# Reading a nanobody interface with archaeal Alba, substitution by substitution

The starting design is a 120-residue nanobody that sits against a largely helical face of Alba, an archaeal DNA/RNA-binding protein. None of these binders has been made or assayed, so every structure and binding effect described here is a computed prediction.

Target (possibly one domain of the full protein): MAEESQVMIGKKPVMNYVVACLTAFNSGAKRVVVKARGRSISRAVDVVELLRRAFLKDLNIEKIEIGTQEMSSPDRPKTNVSTIEISLTKKE

Starting nanobody: QVQLQESGGGLVQAGGSLRLSCAASGSISSIKDRGWYRQAPGKQRELVAHSFGSGKTLYADSVKGRFTISRDNAKNTVYLQMNSLKPEDTAVYYCNAIVVDEYRGFTIYWGQGTQVTVSS

In silico complex, binder last:
Amino acid sequence: MAEESQVMIGKKPVMNYVVACLTAFNSGAKRVVVKARGRSISRAVDVVELLRRAFLKDLNIEKIEIGTQEMSSPDRPKTNVSTIEISLTKKE
Amino acid sequence: QVQLQESGGGLVQAGGSLRLSCAASGSISSIKDRGWYRQAPGKQRELVAHSFGSGKTLYADSVKGRFTISRDNAKNTVYLQMNSLKPEDTAVYYCNAIVVDEYRGFTIYWGQGTQVTVSS
């Protein structure tokens, strides 16, 4: 793929991430990867479903990958955080 | 019941202008995420313009520079000013409103649609 953009779902309103994905596609991205961890996973799915149902009817969910990220820091115990990556393309 | 009502459609000559209105009533009248979509016969519904709660706007490439989305919050109404109309703009135009509740999910409210026909 010539160009891929990534959108990491954080604490902002869901619609902010919808805008980010739309902006990426409008700027020429061929693929947008929506990424999220832990509690943000539900929000990532909301972003993708809003895109598909309201903004980009020709949106293709190319791949959904789930996983685990091991998190550690000097002042905290090691933890395992669930992850998701949702790869989006538009039909030609 | 929550209602979105489009108005302002009709028949217009190519090069002409139309202004569509979308009034919201009931529990969704204050919703800020509002948009316009269109569907031509045999085609999928496509985005025309969206006004985000943040204040940003988004336009489909095919309408940039010709169409303008605006709102009147006092009337809970969103408008689509369509200038320099082309036969390719012929479609049923729908407005929507989007509510996102982090605990209850999201809802997309759709209007019933208004026909726009652009003759050559």

Numbering runs sequentially along each chain, with no antibody scheme applied.

The nanobody's CDR1 residue Asp33 lies against Alba's Met15. In CDR2, His50 touches the target's Phe55, Phe52 covers Met15, Val19 and Phe55, and Leu58 meets Leu22. In CDR3, Ile98 contacts Met15 and Phe55, Val100 contacts Val14 and Met15, Phe106 lies across Asp46, Glu49, Leu50 and Arg53, and Ile108 rests on Leu50, Arg53 and Ala54.

The framework joins in too. Its Tyr37 packs against Alba's Ala54 and hydrogen bonds to that residue's backbone, Leu47 touches Phe55, and Arg45 sits near the like-charged Lys57.

Each candidate is built from and compared with the best design so far, which I call the parent.

## His50→Trp / Lys56→Tyr

With these CDR2 substitutions, predicted affinity rises. Trp50 keeps the histidine's contact with Alba's Phe55 and offers it a larger ring. Lys56 only grazed the target's Val19, whereas Tyr56 packs against it and hydrogen bonds to Asn26, a pairing that suits a greasy ring with a polar tip.

Elsewhere, the binder's Ile98 picks up Leu50 and Arg45 gains a backbone hydrogen bond to Lys57, while Tyr37 loses its packing on Ala54 and Leu58 leaves Leu22. The credit can't be divided between the substitutions, and both go into the new parent.

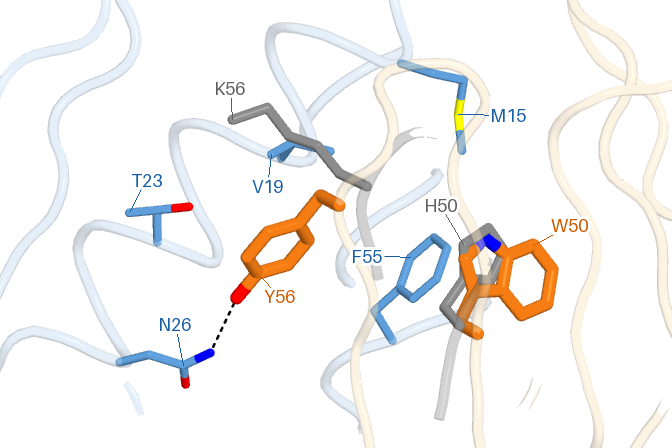
Lys56→Tyr and His50→Trp beside Alba's Met15, Val19, Thr23, Asn26 and Phe55, with old side chains gray, new ones orange and target residues blue. In every panel, a dashed line is a polar contact in that particular model; a bond that most other predictions lack is treated as absent in the text.

## Asp33→Asn

The modelled interaction is essentially unchanged. Asparagine lies against Alba's Met15 just as aspartate did, which suggests this CDR1 contact doesn't depend on a negative charge. The parent keeps Asp33.

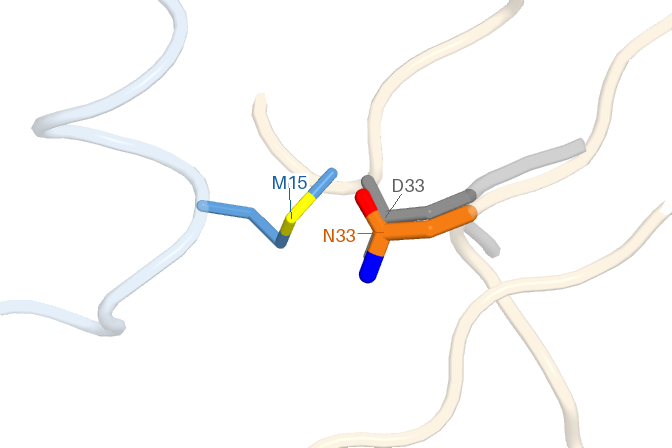
Asp33→Asn next to the target's Met15.

## Ser54→Glu / Phe106→Arg

Predicted affinity falls sharply, and no reliable binding pose emerges. The binder's Ser54 only brushed Asn16 and Val19, while Phe106 spanned Asp46, Glu49, Leu50 and Arg53. Arginine might seem a match for the acidic pair, but it also puts positive charge near Arg53 and takes a ring off Leu50. Glu54 could be at fault too, and the pair is discarded.

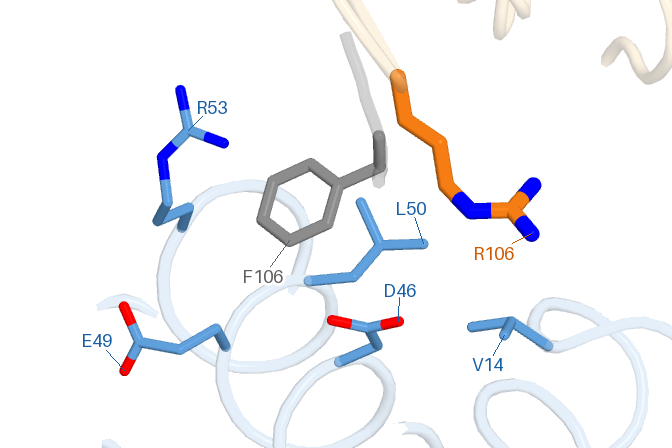
Phe106→Arg with Alba's Val14, Asp46, Glu49, Leu50 and Arg53.

## Tyr56→Lys / Phe106→Tyr

Here the modelled interaction gets weaker. The restored Lys56 packs against Alba's Val19 but lacks the hydrogen bond to Asn26. Tyr106 holds on to Asp46 and Leu50, loses Glu49, and hydrogen bonds to Arg53 instead of packing against it.

That bond, plus regained packing of the binder's Tyr37 on Ala54 and Ile108 on Arg53, evidently doesn't cover the losses. Either substitution could be responsible, and neither is kept.

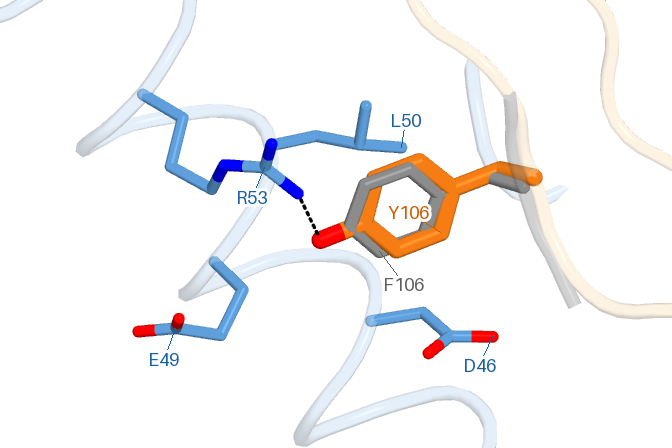
Phe106→Tyr among the target's Asp46, Glu49, Leu50 and Arg53.

## Tyr56→Phe / Phe106→Met

This pair brings a large fall in predicted affinity and leaves no trustworthy pose. Phe56 lacks the hydroxyl that bonded to Alba's Asn26, and Met106 puts a flexible chain where a flat ring lay over Leu50. Both look conservative, yet each removes a feature the parent uses. The parent stands.

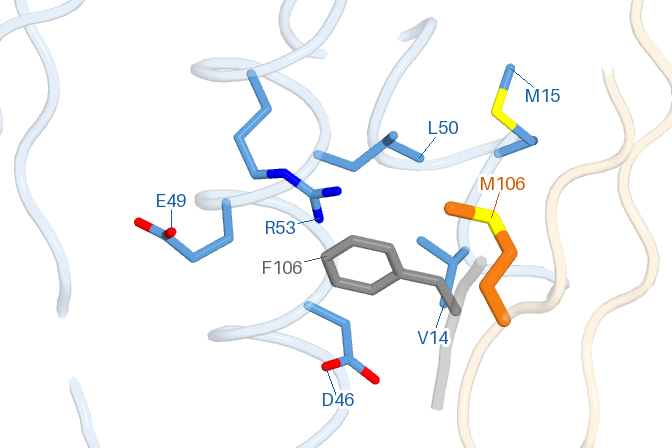
Phe106→Met near Alba's Val14, Met15, Asp46, Glu49, Leu50 and Arg53.

## Asp33→Ala / Phe106→Met

The modelled interaction gets much weaker, again without a dependable pose. Alanine shortens the side chain that touched Alba's Met15, while the ring at binder position 106 is removed once more. Tyr56 is intact this time, so suspicion shifts toward Met106, though Ala33 isn't cleared. Both are dropped.

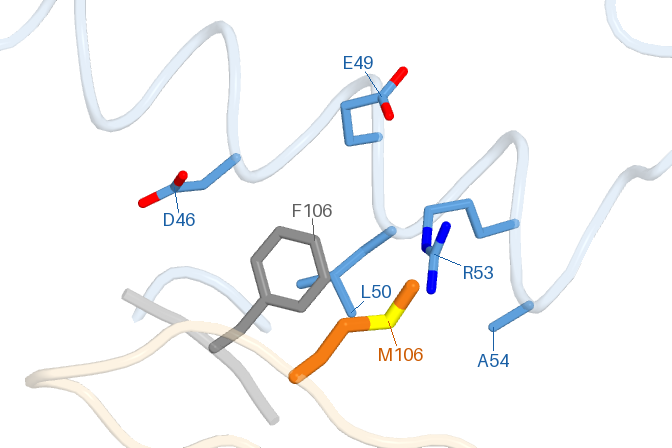
Phe106→Met alongside the target's Asp46, Glu49, Leu50, Arg53 and Ala54.

## Ile98→Thr / Ile108→Thr

Predicted affinity holds about level with these CDR3 threonines. Ile98 reached Alba's Met15, Leu50 and Phe55, but the smaller, more polar Thr98 keeps only Met15. Thr108 gives up Leu50 and has no consistent contact.

Meanwhile the binder's Phe52 gains Val18, Tyr56 gains Leu22 and Leu58 gains Phe55, although Arg45 loses its bond to Lys57. The extra CDR2 packing may offset what CDR3 surrenders. Both isoleucines stay.

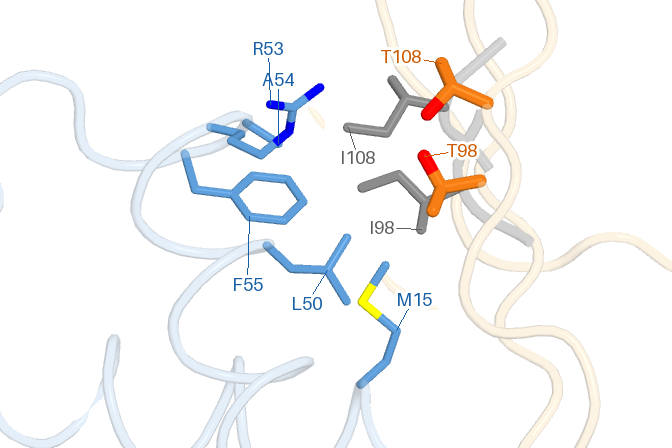
Ile98→Thr and Ile108→Thr with Alba's Met15, Leu50, Arg53, Ala54 and Phe55.

## Gly105→Ser / Phe106→Met

Predicted affinity falls steeply, and the complex can't be placed with confidence. The binder's Gly105 had no stable target contact, but glycine permits backbone shapes that serine disfavors, so it could matter to the loop. The simpler reading is that methionine poorly replaces the ring over Alba's Leu50, since Met106 has now fared badly with three different partners. The parent is unchanged.

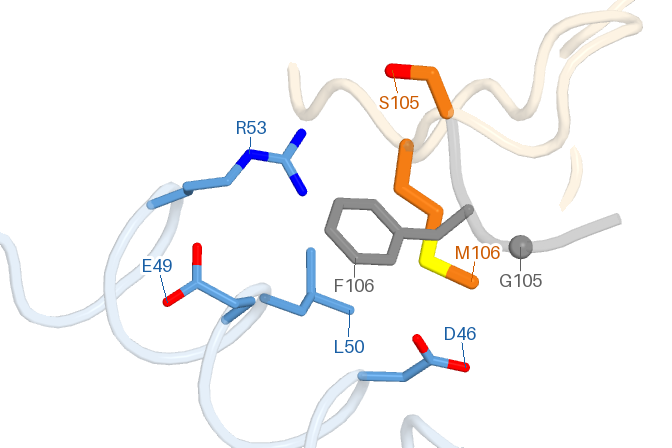
Phe106→Met and Gly105→Ser by the target's Asp46, Glu49, Leu50 and Arg53.

## Asp33→Asn / Val100→Ile

The result is a far weaker modelled interaction, with no credible pose. Asn33 was neutral by itself on this same parent, which points to Ile100. The binder's Val100 fits against Alba's Val14 and Met15, and even an extra methylene may crowd that spot, though there is no pose to confirm a clash. Neither substitution is retained.

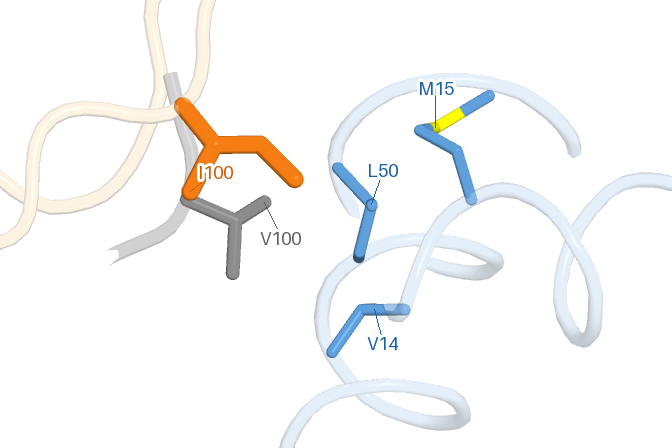
Val100→Ile beside Alba's Val14, Met15 and Leu50.

## Ile108→Met

On its own, this substitution makes the modelled interaction stronger. Ile108 touched Alba's Leu50, whereas the longer, unbranched methionine lies against Arg53 and Ala54, plausibly using the nonpolar stem of the arginine.

The binder's Phe52 also gains Val18, Tyr56 gains Leu22 and Leu58 gains Phe55, while Arg45 loses its bond to Lys57. Those same shifts accompanied the threonine pair with no net benefit, so methionine's own fit may contribute. Met108 joins the parent.

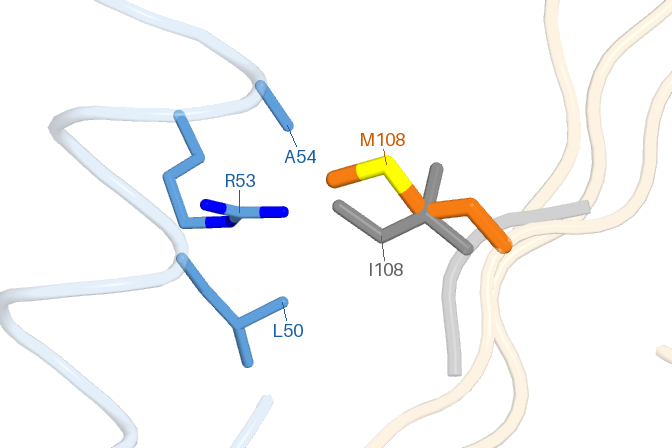
Ile108→Met against the target's Leu50, Arg53 and Ala54.

## Leu58→Gly / Phe106→Tyr

A large drop in predicted affinity follows. The binder's Leu58 covered Alba's Leu22 and Phe55, and glycine, having no side chain, loses both. Tyr106 keeps Leu50 and again hydrogen bonds to Arg53, but no longer packs against Arg53 or Glu49. Lost hydrophobic cover is a likely cost, although the blame can't be split. Both are rejected.

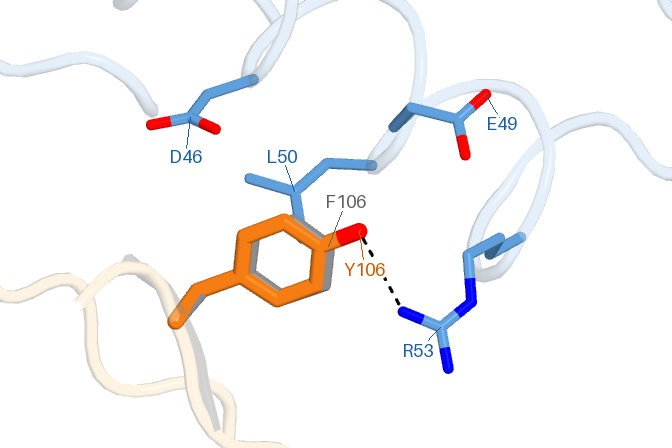
Phe106→Tyr with Alba's Asp46, Glu49, Leu50 and Arg53.

## Ser54→Tyr / Ile98→Phe

With these added rings, the modelled interaction weakens greatly and no convincing pose is found. The binder's Ser54 only skimmed Val19, and Ile98 nestled among Met15, Leu50 and Phe55. Since position 98 tolerated a smaller residue, phenylalanine may simply be too big, but Tyr54 could equally be in the way. The parent carries on.

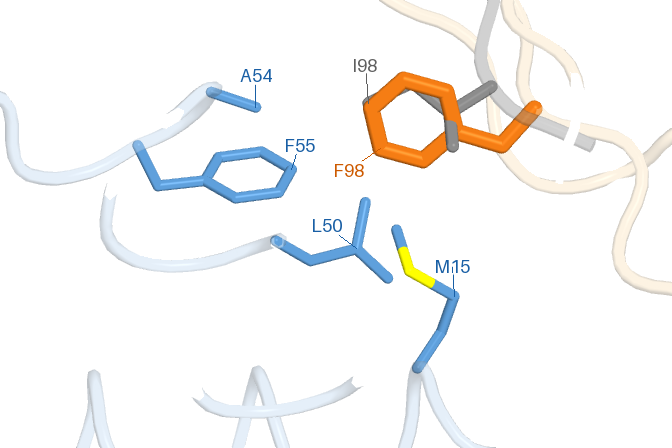
Ile98→Phe amid the target's Met15, Leu50, Ala54 and Phe55.

## Asp33→Tyr / Phe52→Met

There is no appreciable change in predicted affinity. Tyr33 keeps the contact with Alba's Met15. Phe52 spread over Met15, Val18, Val19, Leu22 and Phe55, while Met52 reaches only Asn16 and Val19.

The binder's Trp50 now extends to Met15 and Val19, perhaps filling in for the missing ring, and Tyr37 regains its packing on Ala54. On the other hand, Tyr56 loses Leu22, Leu58 loses Phe55 and Val100 loses Met15. This rearrangement isn't carried forward.

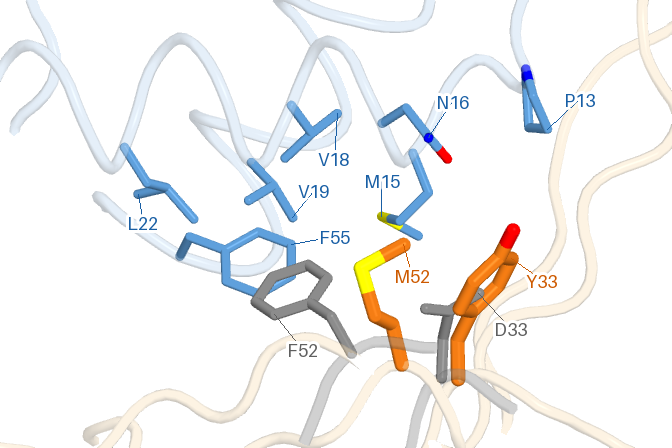
Phe52→Met and Asp33→Tyr with Alba's Pro13, Met15, Asn16, Val18, Val19, Leu22 and Phe55.

## Glu102→Gln / Met108→Tyr

The modelled interaction stays much as it was. Neither glutamate nor glutamine at binder position 102 contacts the target consistently. Tyr108 only glances off Alba's Leu50, Arg53 and Ala54, where methionine packed against the latter two, and the contacts don't explain why this costs so little. Glu102 and Met108 remain.

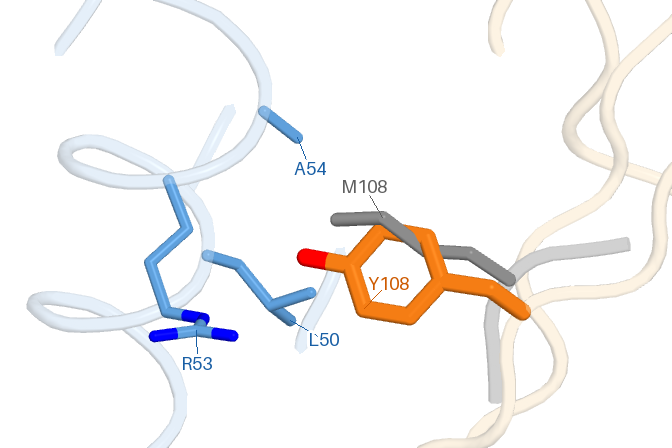
Met108→Tyr near the target's Leu50, Arg53 and Ala54.

## Asp33→Asn / Tyr103→Gly

Predicted affinity rises with this pair. Asn33 touches Alba's Met15 as before, and binder position 103 has no lasting contact as either tyrosine or glycine.

The difference appears next door, where the binder's Glu102 now packs against Pro13 and Val14 and hydrogen bonds to the Val14 backbone. In this design it also forms a salt bridge with Arg43, while Phe106 loses Glu49. Asn33 alone was neutral in an earlier parent, so my inference is that glycine frees CDR3 to bring Glu102 in. Both substitutions enter the parent.

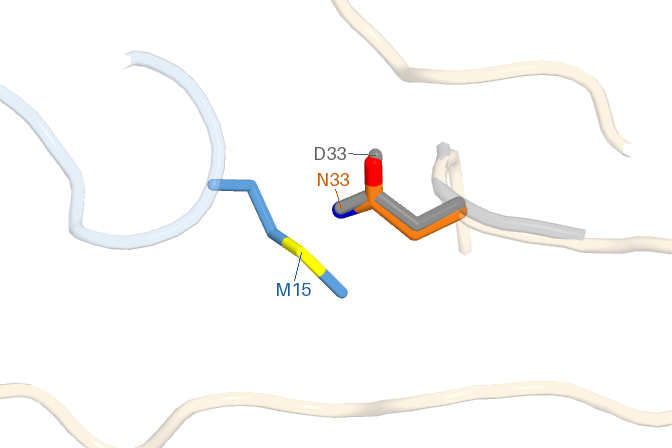
Asp33→Asn beside Alba's Met15.

## Phe52→Val

This single substitution sends predicted affinity far down. Valine still touches Alba's Met15 and Val19 but loses Val18, Leu22 and Phe55. The binder's Ile98 also slips off Met15, though Phe106 regains Glu49.

Met52 was tolerated alongside Tyr33, with Trp50 apparently compensating, and no such help appears here. The short, branched valine probably leaves this hydrophobic patch underfilled. Phe52 stays.

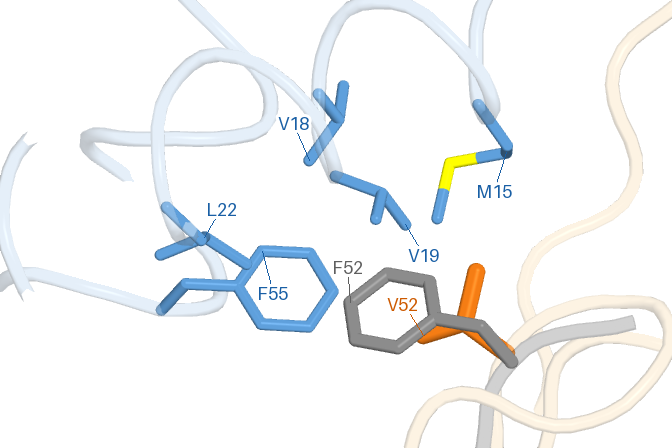
Phe52→Val over the target's Met15, Val18, Val19, Leu22 and Phe55.

## Glu102→Met / Met108→Tyr

The modelled interaction becomes much weaker. Met102 loses the glutamate's packing on Alba's Pro13 and Val14, its backbone hydrogen bond and its salt bridge to Arg43. Tyr108 again only brushes Leu50, Arg53 and Ala54, replacing methionine's contact with Ala54.

Tyr108 was tolerated earlier, so losing the carboxylate is the likelier cause. Glutamine at 102 was tolerated too, but that was before the position engaged the target. Neither substitution is kept.

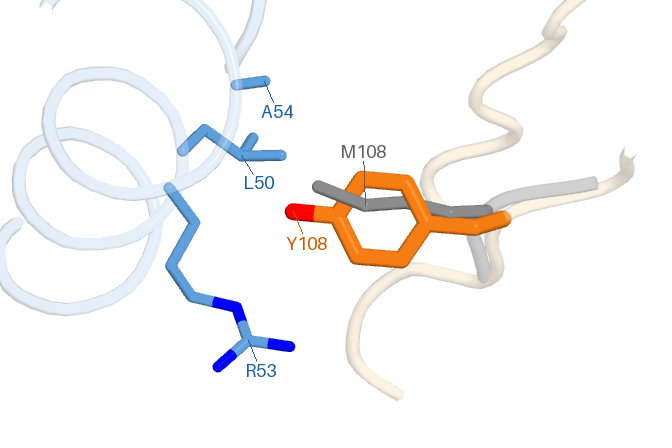
Met108→Tyr with Alba's Leu50, Arg53 and Ala54.

## What Alba wants from a binder

The best design carries Asp33→Asn / His50→Trp / Lys56→Tyr / Tyr103→Gly / Ile108→Met. Its predicted affinity is far higher than the starting design's, although confidence in the modelled interface is only moderate.

Final nanobody: QVQLQESGGGLVQAGGSLRLSCAASGSISSIKNRGWYRQAPGKQRELVAWSFGSGYTLYADSVKGRFTISRDNAKNTVYLQMNSLKPEDTAVYYCNAIVVDEGRGFTMYWGQGTQVTVSS

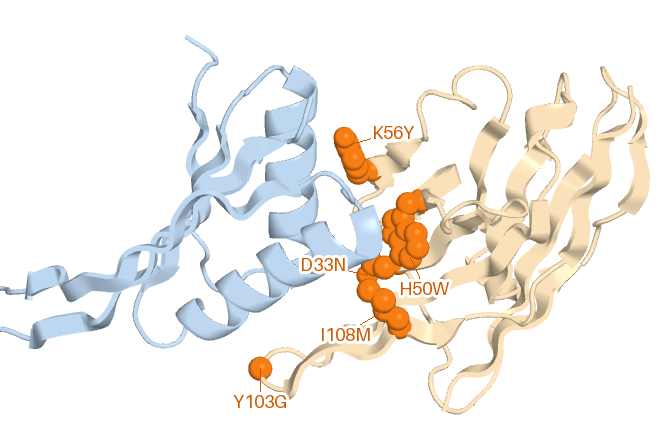
The whole final complex, with Alba pale blue, the nanobody pale orange and side chains that differ from the start as orange spheres.

The predictions favor broad hydrophobic cover of Alba's Met15, Val18, Val19, Leu22 and Phe55. The binder's Phe52 spans that patch, with Trp50, Leu58, Ile98 and framework Leu47 gathered around Phe55. Val100 suits the spot by Val14 and Met15, Phe106 supplies a ring over Asp46 and Leu50, and a flexible Met108 meets Ala54.

They also favor well-placed polar groups on the binder: Tyr56 reaching Asn26, Tyr37 reaching the Ala54 backbone, and an acidic Glu102 pairing with Arg43 and the Val14 backbone, apparently helped by Gly103. Position 33 is more permissive, accepting Asp, Asn or, alongside Met52, Tyr.

The clearest thing to avoid is a short side chain like valine at binder position 52. Every replacement of Phe106 also fares worse in the models, though always with a second substitution present. On similarly paired evidence, be wary of enlarging positions 54, 98 or 100, stripping Leu58, losing the Tyr56 hydroxyl, or removing the charge from Glu102 once it reaches the target.